A tyrosine, offering both an aromatic ring and a hydrogen-bonding hydroxyl, sat in a loop between the helical and strand portions of the binding site. It belonged to the target, an Mce-associated membrane protein from Nocardia.

Target sequence: MLLSAFAVVAFFRPGVADGNEAFVDTEATQEVTAAADHALKTVYSYDVKTVGGYKDAVHQVVTGKMRGDFDKFADTTVSAIQQAQSTAQATPEPIGVTLLTGDRAELLVNLTVSATKNNVPQESASGPVVLHMQKIDGHWLASEITDR

Starting minibinder, 82 residues: MSKEEIKEFLRELAKEANADMSEEEIDEFAEALSNANFGEMIFIFAAILVEMAEKIKGGNKEEALDLIEYKKPSFLRLAQSQ

Here is the predicted structure of the unmutated complex.
């Protein structure tokens, strides 16, 4: 924590995680939150209509362990989409940034994945995940998902 | 979710889809699932679907695949329960 107005922040945030940049960098928080939303929707939303670009789209938003893990399953996932008309729609809401530096972030996300059949929503599943992000060449990429 | 709960789900799914999956294959998938996080489970389910598709014995394959896919939300909810 630097010299400026951080003393005031301590009054209102017990158990303070503000050693990261919560008050100083609202723009960075909004940026990484939007990138997390986009990355999770890209990885966990698919259907047969968009399958041809799915792998390339995921490669643009993931890095690190998450990219390596995705590459292990990519062809099988595409095959499932093609064979079974498999669908998924991700809704990562809410998203809370729990750590943010210049090039790294951790976010707590409630990730809901649902499917549709003939435009009728089916049951969904949801739960909390911890999303790890890295900023590489000016772009926030998803690097790992962990459970609590 | 215990490995045994996962195996029972997979046995019932294979039976409903008329897919001839061995106990060894069910055990291997259940082991992978018992160690998986939520994101990994989505992709492992896709692998299970493809494997079952290769083993559907008779009947309408498209209908069997639809049945397997229909169970995906139930599968994911089972994995998320404590």
């Amino acid at each position: 924590m630097l010299l400026s107005a951080f003393a005031v922040v301590a009054f209102f945030r017990p158990g303070v995680a503000d050693g990261n940049e919560a008050f100083v960098d609202t723009e960075a928080t909004q940026e990484v939150t939007a990138a997390a939303d986009h990355a999770l929707k890209t990885v966990y939303s698919y259907d047969v209509k968009t399958v041809g670009g799915y792998k390339d789209a995921v490669h643009q938003v993931v890095t690190g362990k998450m990219r390596g893990d995705f590459d292990k399953f990519a062809d099988t996932t595409v095959s499932a989409i093609q064979q079974a008309q498999s669908t998924a729609q991700a809704t990562p809401e809410p998203i809370g940034v729990t750590l943010l530096t210049g090039d790294r972030a951790e976010l707590l996300v409630n990730l809901t994945v649902s499917a549709t059949k003939n435009n009728v929503p089916q049951e969904s599943a949801s739960g909390p995940v911890v999303l790890h992000m890295q900023k590489i060449d000016g772009h926030w990429l998803a690097s790992e998902i962990t459970d609590r | 979710m215990s490995k045994e709960e996962i195996k029972e789900f997979l046995r019932e799914l294979a039976k409903e889809a008329n897919a001839d999956m061995s106990e060894e294959e069910i055990d291997e998938f259940a082991e992978a699932l018992s160690n998986a996080n939520f994101g990994e489970m989505i992709f492992i389910f896709a692998a299970i679907l493809v494997e079952m598709a290769e083993k559907i014995k008779g009947g309408n394959k498209e209908e069997a695949l639809d049945l397997i896919e229909y169970k995906k939300p139930s599968f994911l909810r089972l994995a998320q329960s404590q």

All structures and binding effects described here were computed, not measured.

That tyrosine was target Y46. In the starting model, binder helix 3 laid F38, I42, F43, L49 and V50 against a largely nonpolar surface that included target Y44, F70, F73, A80 and L111. Helix 4 made more polar contacts, through E69, K72 and R77, with target Y46, S86, T87 and E123. Each design below mutated the parent sequence, meaning the best binder up to that point.

## Design 1: position 77

Mutating R to K at position 77, in helix 4, was predicted to diminish binding greatly. Arginine had formed a salt bridge with target E123 and lain along E123, S124 and A125. Lysine kept the bridge and the A125 contact and hydrogen-bonded to the S124 backbone. Positive charge alone was apparently insufficient, although these similar contacts did not explain so large a loss.

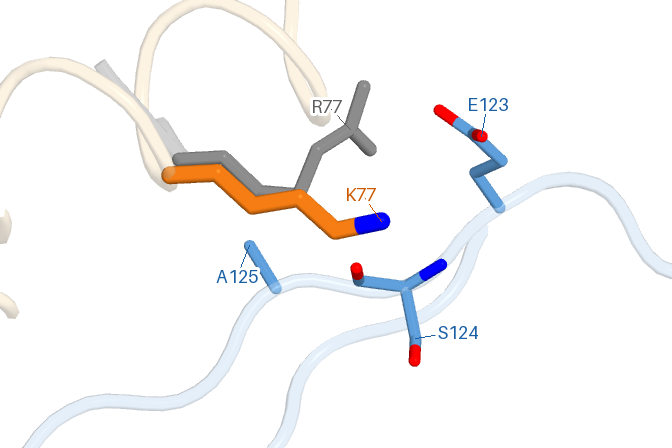
R to K at position 77, with the old side chain in gray, the new one in orange, and target E123, S124 and A125 in blue. In every panel, a dashed line is a polar contact in that particular model; the text goes by what most predictions agree on, which may be fewer bonds.

## Design 2: position 72

With K to M at position 72, predicted affinity decreased sharply. This helix 4 lysine had donated hydrogen bonds to target Y46, S86 and the T87 backbone. Methionine, similar in length but lacking the amino group, made no lasting contact. New interactions elsewhere, including binder S74 with target E123, seemingly could not replace that polar network.

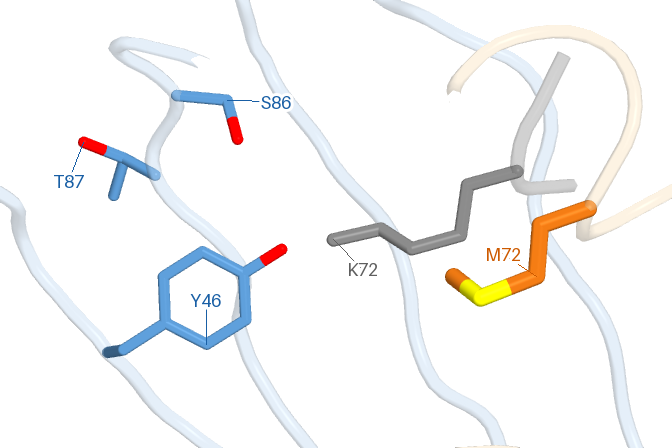
K to M at position 72, beside target Y46, S86 and T87.

## Design 3: positions 43 and 72

Combining F to I at position 43 with K to V at position 72 made predicted binding much weaker. The F43 ring had nestled among target V43, Y44, F70, F73 and T77, while K72 had supplied hydrogen bonds. The mutant could not be placed reliably on the target. Lost aromatic packing, lost hydrogen bonding or both could have been responsible.

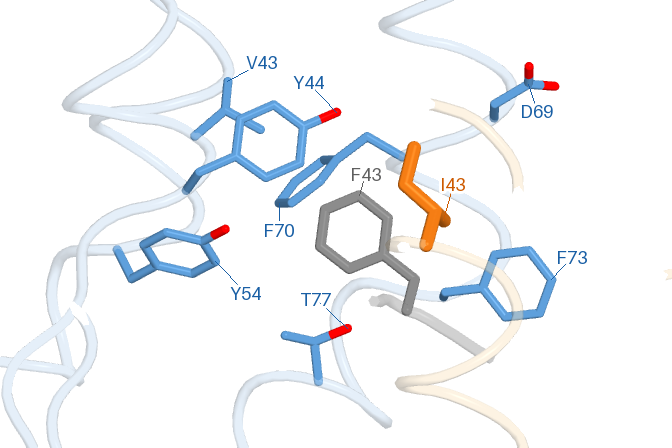
F to I at position 43, with target residues including V43, Y44, F70, F73 and T77.

## Design 4: position 69

The design carrying E to L at position 69 was expected to be a far weaker binder. From helix 4, glutamate had hydrogen-bonded to target S86 and the T87 backbone. Leucine had no side-chain oxygen to accept such bonds, which may be why no dependable bound arrangement emerged.

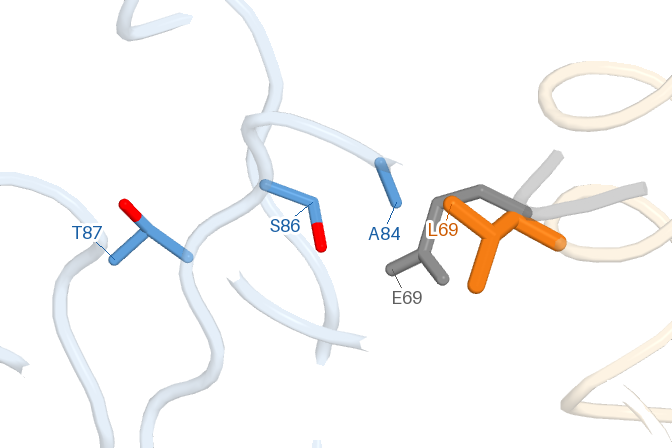
E to L at position 69, near target A84, S86 and T87.

## Design 5: positions 69 and 77

Predicted binding was greatly reduced by E to T at position 69 together with R to Y at position 77. Threonine had less reach than the glutamate that met target S86, and tyrosine lacked the charge for a salt bridge to target E123. The modelled complex was uncertain, and neither mutation could be blamed individually.

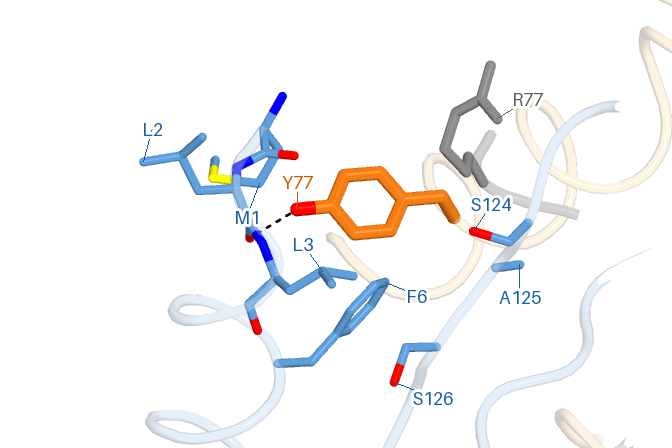
R to Y at position 77, shown with target M1, L2, L3, F6 and S124 through S126.

## Design 6: positions 39 and 77

Pairing G to P at position 39 with R to K at position 77 lowered predicted affinity steeply. G39, in helix 3, had only grazed target Y44, and the mutant's placement was unreliable. Proline might have strained the backbone, but the lysine had already been very costly alone, so the effect of proline remained unknown.

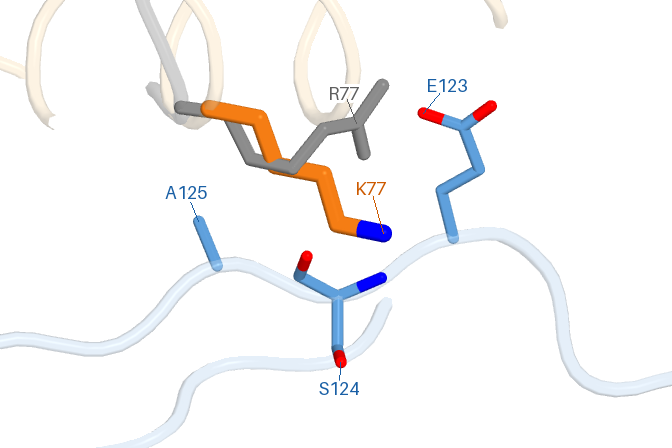
R to K at position 77, alongside target E123, S124 and A125.

## Design 7: position 47

After A to R at position 47, predicted binding was weaker. The helix 3 alanine had scarcely reached target T76, whereas arginine rested against it. Added contact therefore brought no benefit, perhaps because confining a long, charged side chain there cost more than the packing returned.

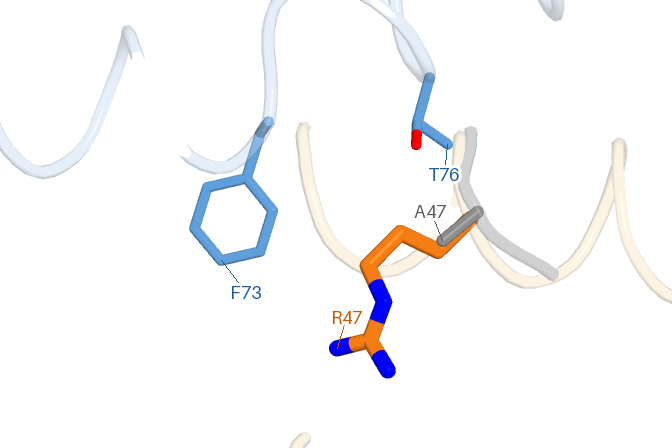
A to R at position 47, next to target F73 and T76.

## Design 8: position 69

A charge reversal, E to R at position 69, was predicted to diminish binding severely. It replaced the hydrogen-bond acceptor facing target S86 and T87 with a larger donor, and the binder's position became uncertain. Taken with the leucine result, this suggested that the parent sequence depended on the carboxylate's particular chemistry and reach.

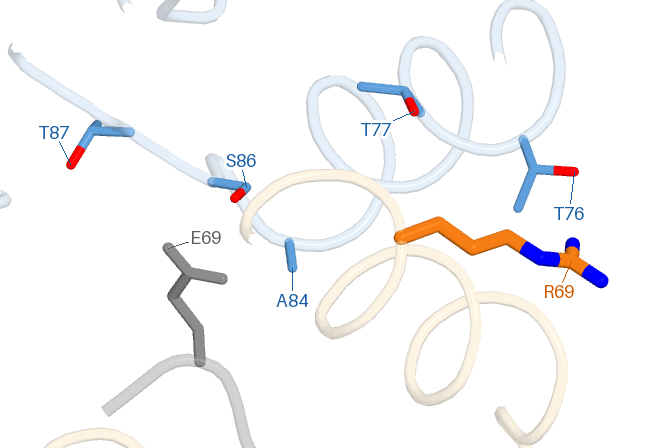
E to R at position 69, overlaid on the earlier design's pose, with target T76, T77, A84, S86 and T87.

## Design 9: position 50

Predicted affinity fell greatly with V to G at position 50. Valine had covered target T76, S79 and A80, and without it no convincing complex was obtained. Glycine removed that nonpolar surface and may also have loosened helix 3 through its backbone flexibility.

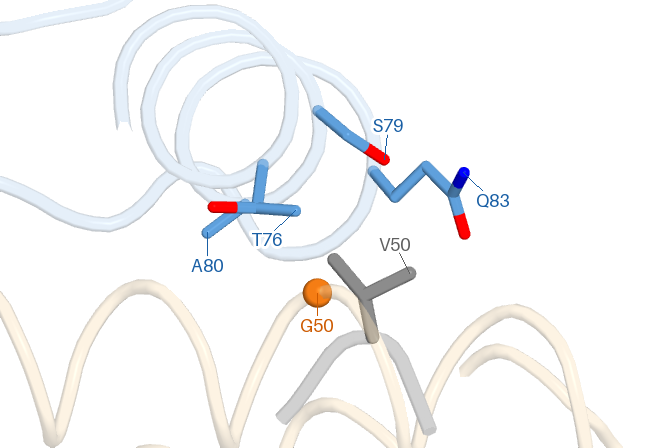
V to G at position 50, opposite target T76, S79, A80 and Q83.

## Design 10: position 70

Mutating Y to K at position 70, in helix 4, was predicted to boost binding. Both side chains merely brushed target Q122, so the contacts offered no clear explanation. Lysine may simply have suited a partly exposed position better. This design became the parent sequence.

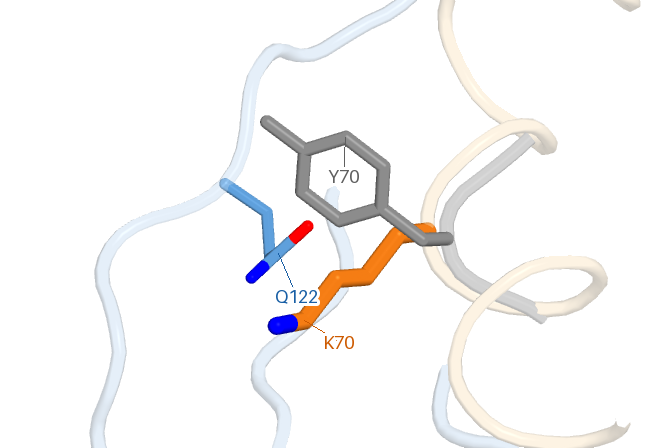
Y to K at position 70, near target Q122.

## Design 11: position 22

With S to T at position 22, predicted binding was essentially unchanged. Neither residue in this binder loop made persistent contact with the target, consistent with an extra methyl group mattering little. The parent sequence kept serine.

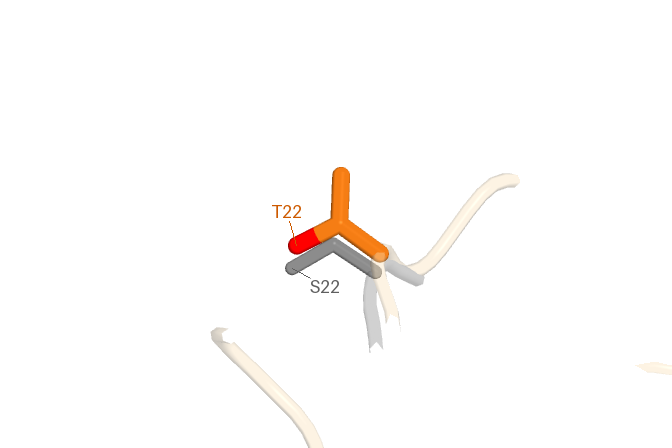
S to T at position 22, with no target residue close enough to be drawn.

## Design 12: position 77

The mutation R to F at position 77 increased predicted affinity. Arginine had paired with target E123, bonded to the S124 backbone and touched A125. Phenylalanine instead lay across target L111, V113, A125, S126 and G127. Covering this largely nonpolar strand surface plausibly outweighed losing the salt bridge, a benefit lysine had not offered.

The binder also shifted. Its N37 exchanged a hydrogen bond to the target I145 backbone for one to E144, and its I42 and F43 lost contact with target V113 and V43, respectively. The gain may therefore not have been purely local. F77 joined K70 in the parent sequence.

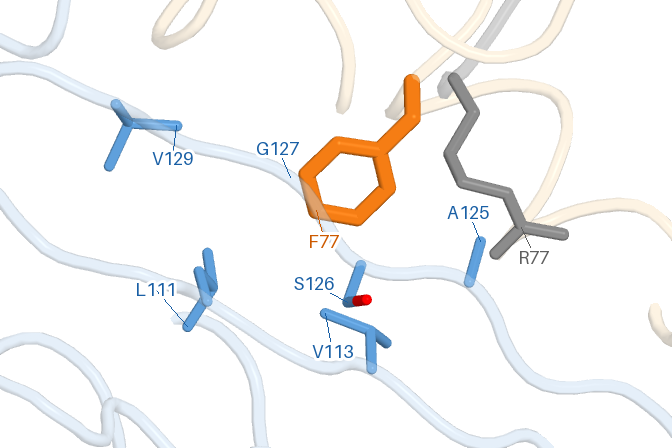
R to F at position 77, with the old binder overlaid on the new pose, beside target L111, V113, A125 through G127, and V129.

## Design 13: position 80

Predicted binding was reduced by Q to H at position 80, near the end of helix 4. Histidine preserved glutamine's hydrogen bond to the target P128 backbone and added packing against P128 and D147. Those contacts did not account for the decline, though a rigid ring might have been harder to accommodate than a flexible amide.

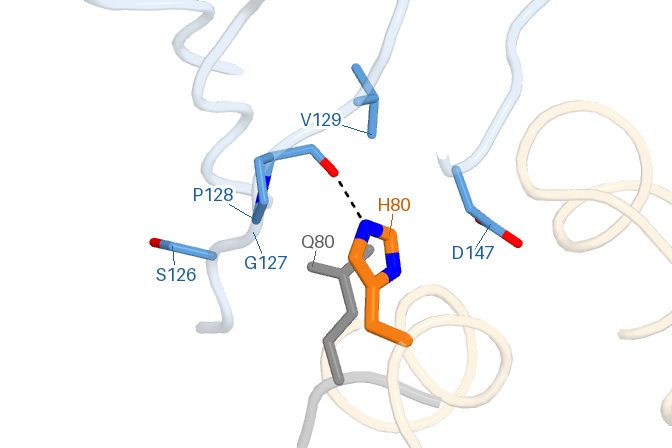
Q to H at position 80, with target S126 through V129 and D147.

## Design 14: position 46

The design with A to G at position 46 was expected to be a much weaker binder. Alanine's methyl group had fitted against target T76 and T77, and its removal left the binding mode unresolved. As at position 50, glycine probably sacrificed both close packing and the stability of helix 3.

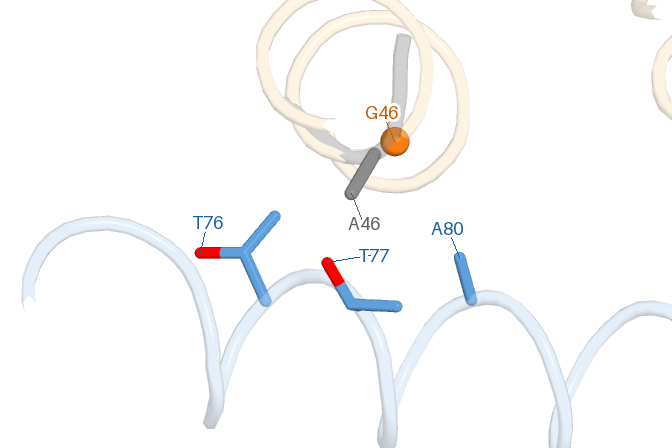
A to G at position 46, facing target T76, T77 and A80.

## Design 15: positions 73 and 74

Combining P to Y at position 73 with S to E at position 74 improved predicted binding. Proline had touched target V113 through A115 and E123 through A125, and tyrosine retained V113, A115, E123 and S124. Serine's hydrogen bond to target E123 disappeared, with glutamate finding no regular partner. Elsewhere, binder N37 regained the target I145 backbone, and binder F38 traded target Y44 for A125 and S126.

Replacing proline may have steadied helix 4 while laying a ring over the strands, but neither mutation was tested alone. Both were carried into the parent sequence.

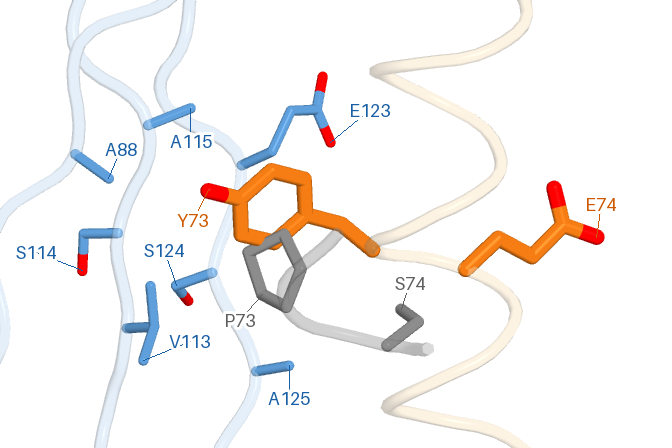
P to Y at position 73 and S to E at position 74, with target A88, V113 through A115 and E123 through A125.

## Design 16: position 49

Predicted affinity stayed about the same after L to F at position 49, in helix 3. Leucine had contacted target A80, and phenylalanine extended to Q83 and A84 as well. Binder L65 meanwhile lost its contact with Q83, so the ring may have mostly redistributed the packing. Leucine was retained.

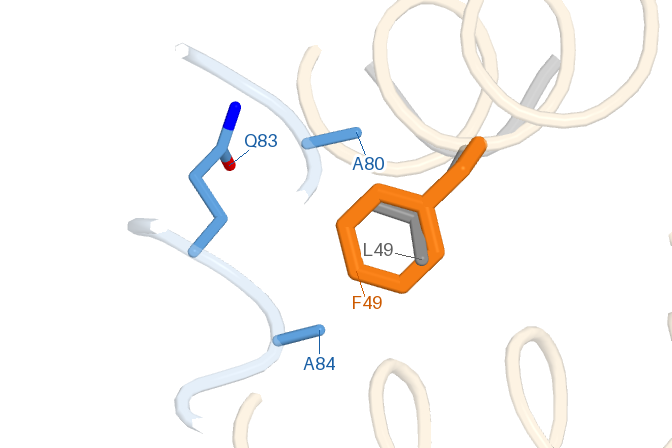
L to F at position 49, against target A80, Q83 and A84.

## Design 17: position 42

Mutating I to W at position 42, also in helix 3, made predicted binding weaker. Isoleucine had leaned on target Y44. Tryptophan additionally reached Y46, A88 and V113 and hydrogen-bonded to Y46. However, binder F43, K70 and Y73 lost contact with target F70, E123 and V113, respectively, suggesting that the bulky indole gained its place at their expense. The mutation was not kept.

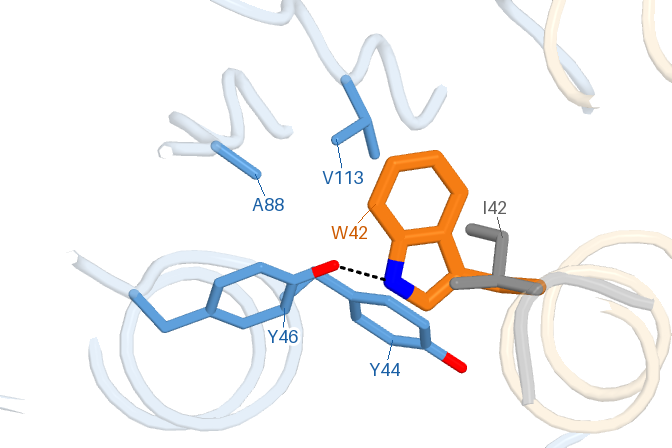
I to W at position 42, among target Y44, Y46, A88 and V113.

## What the predictions favored

The best overall was design 15, which carried Y to K at position 70, P to Y at position 73, S to E at position 74 and R to F at position 77. Its predicted binding was far stronger than that of the starting binder, and its interface was modelled with confidence.

Final sequence: MSKEEIKEFLRELAKEANADMSEEEIDEFAEALSNANFGEMIFIFAAILVEMAEKIKGGNKEEALDLIEKKKYEFLFLAQSQ

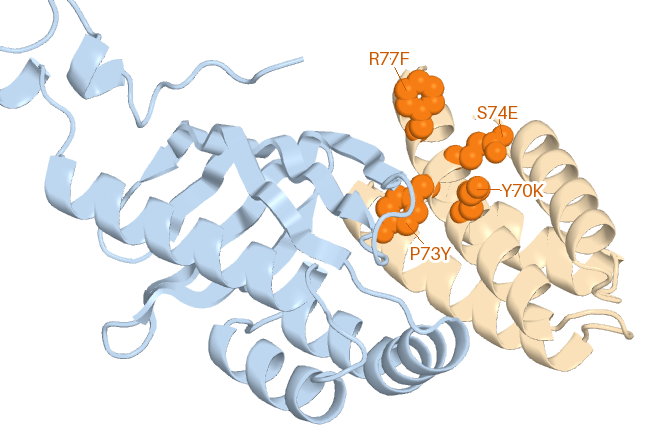
The whole final complex, with the target in pale blue, the binder in pale orange and the side chains that differ from the start as orange spheres.

On binder helix 3, the predictions favored a closely fitted nonpolar face: F43 among the target's aromatic residues, a moderately sized I42 against Y44, and A46 and V50 along the target helix bearing T76. Position 49 accepted leucine or phenylalanine. Over the target's strands they favored aromatic rings, most directly F77, accompanied by the untested F38 and by Y73, which was supported only together with E74.

Near target Y46 and S86, the predictions favored hydrogen-bonding side chains. Binder K72 still bonded to Y46 in the final model, and E69 tolerated none of its early replacements, although it was no longer among the final contacts. At the rim, lysine was preferred to tyrosine at binder position 70.

The predictions argued against glycine at binder positions 46 and 50, nonpolar replacements at 69 and 72, arginine at 69 and lysine at 77. They also disfavored W42, R47 and H80 in the binder, each of which touched more of the target yet lowered predicted affinity.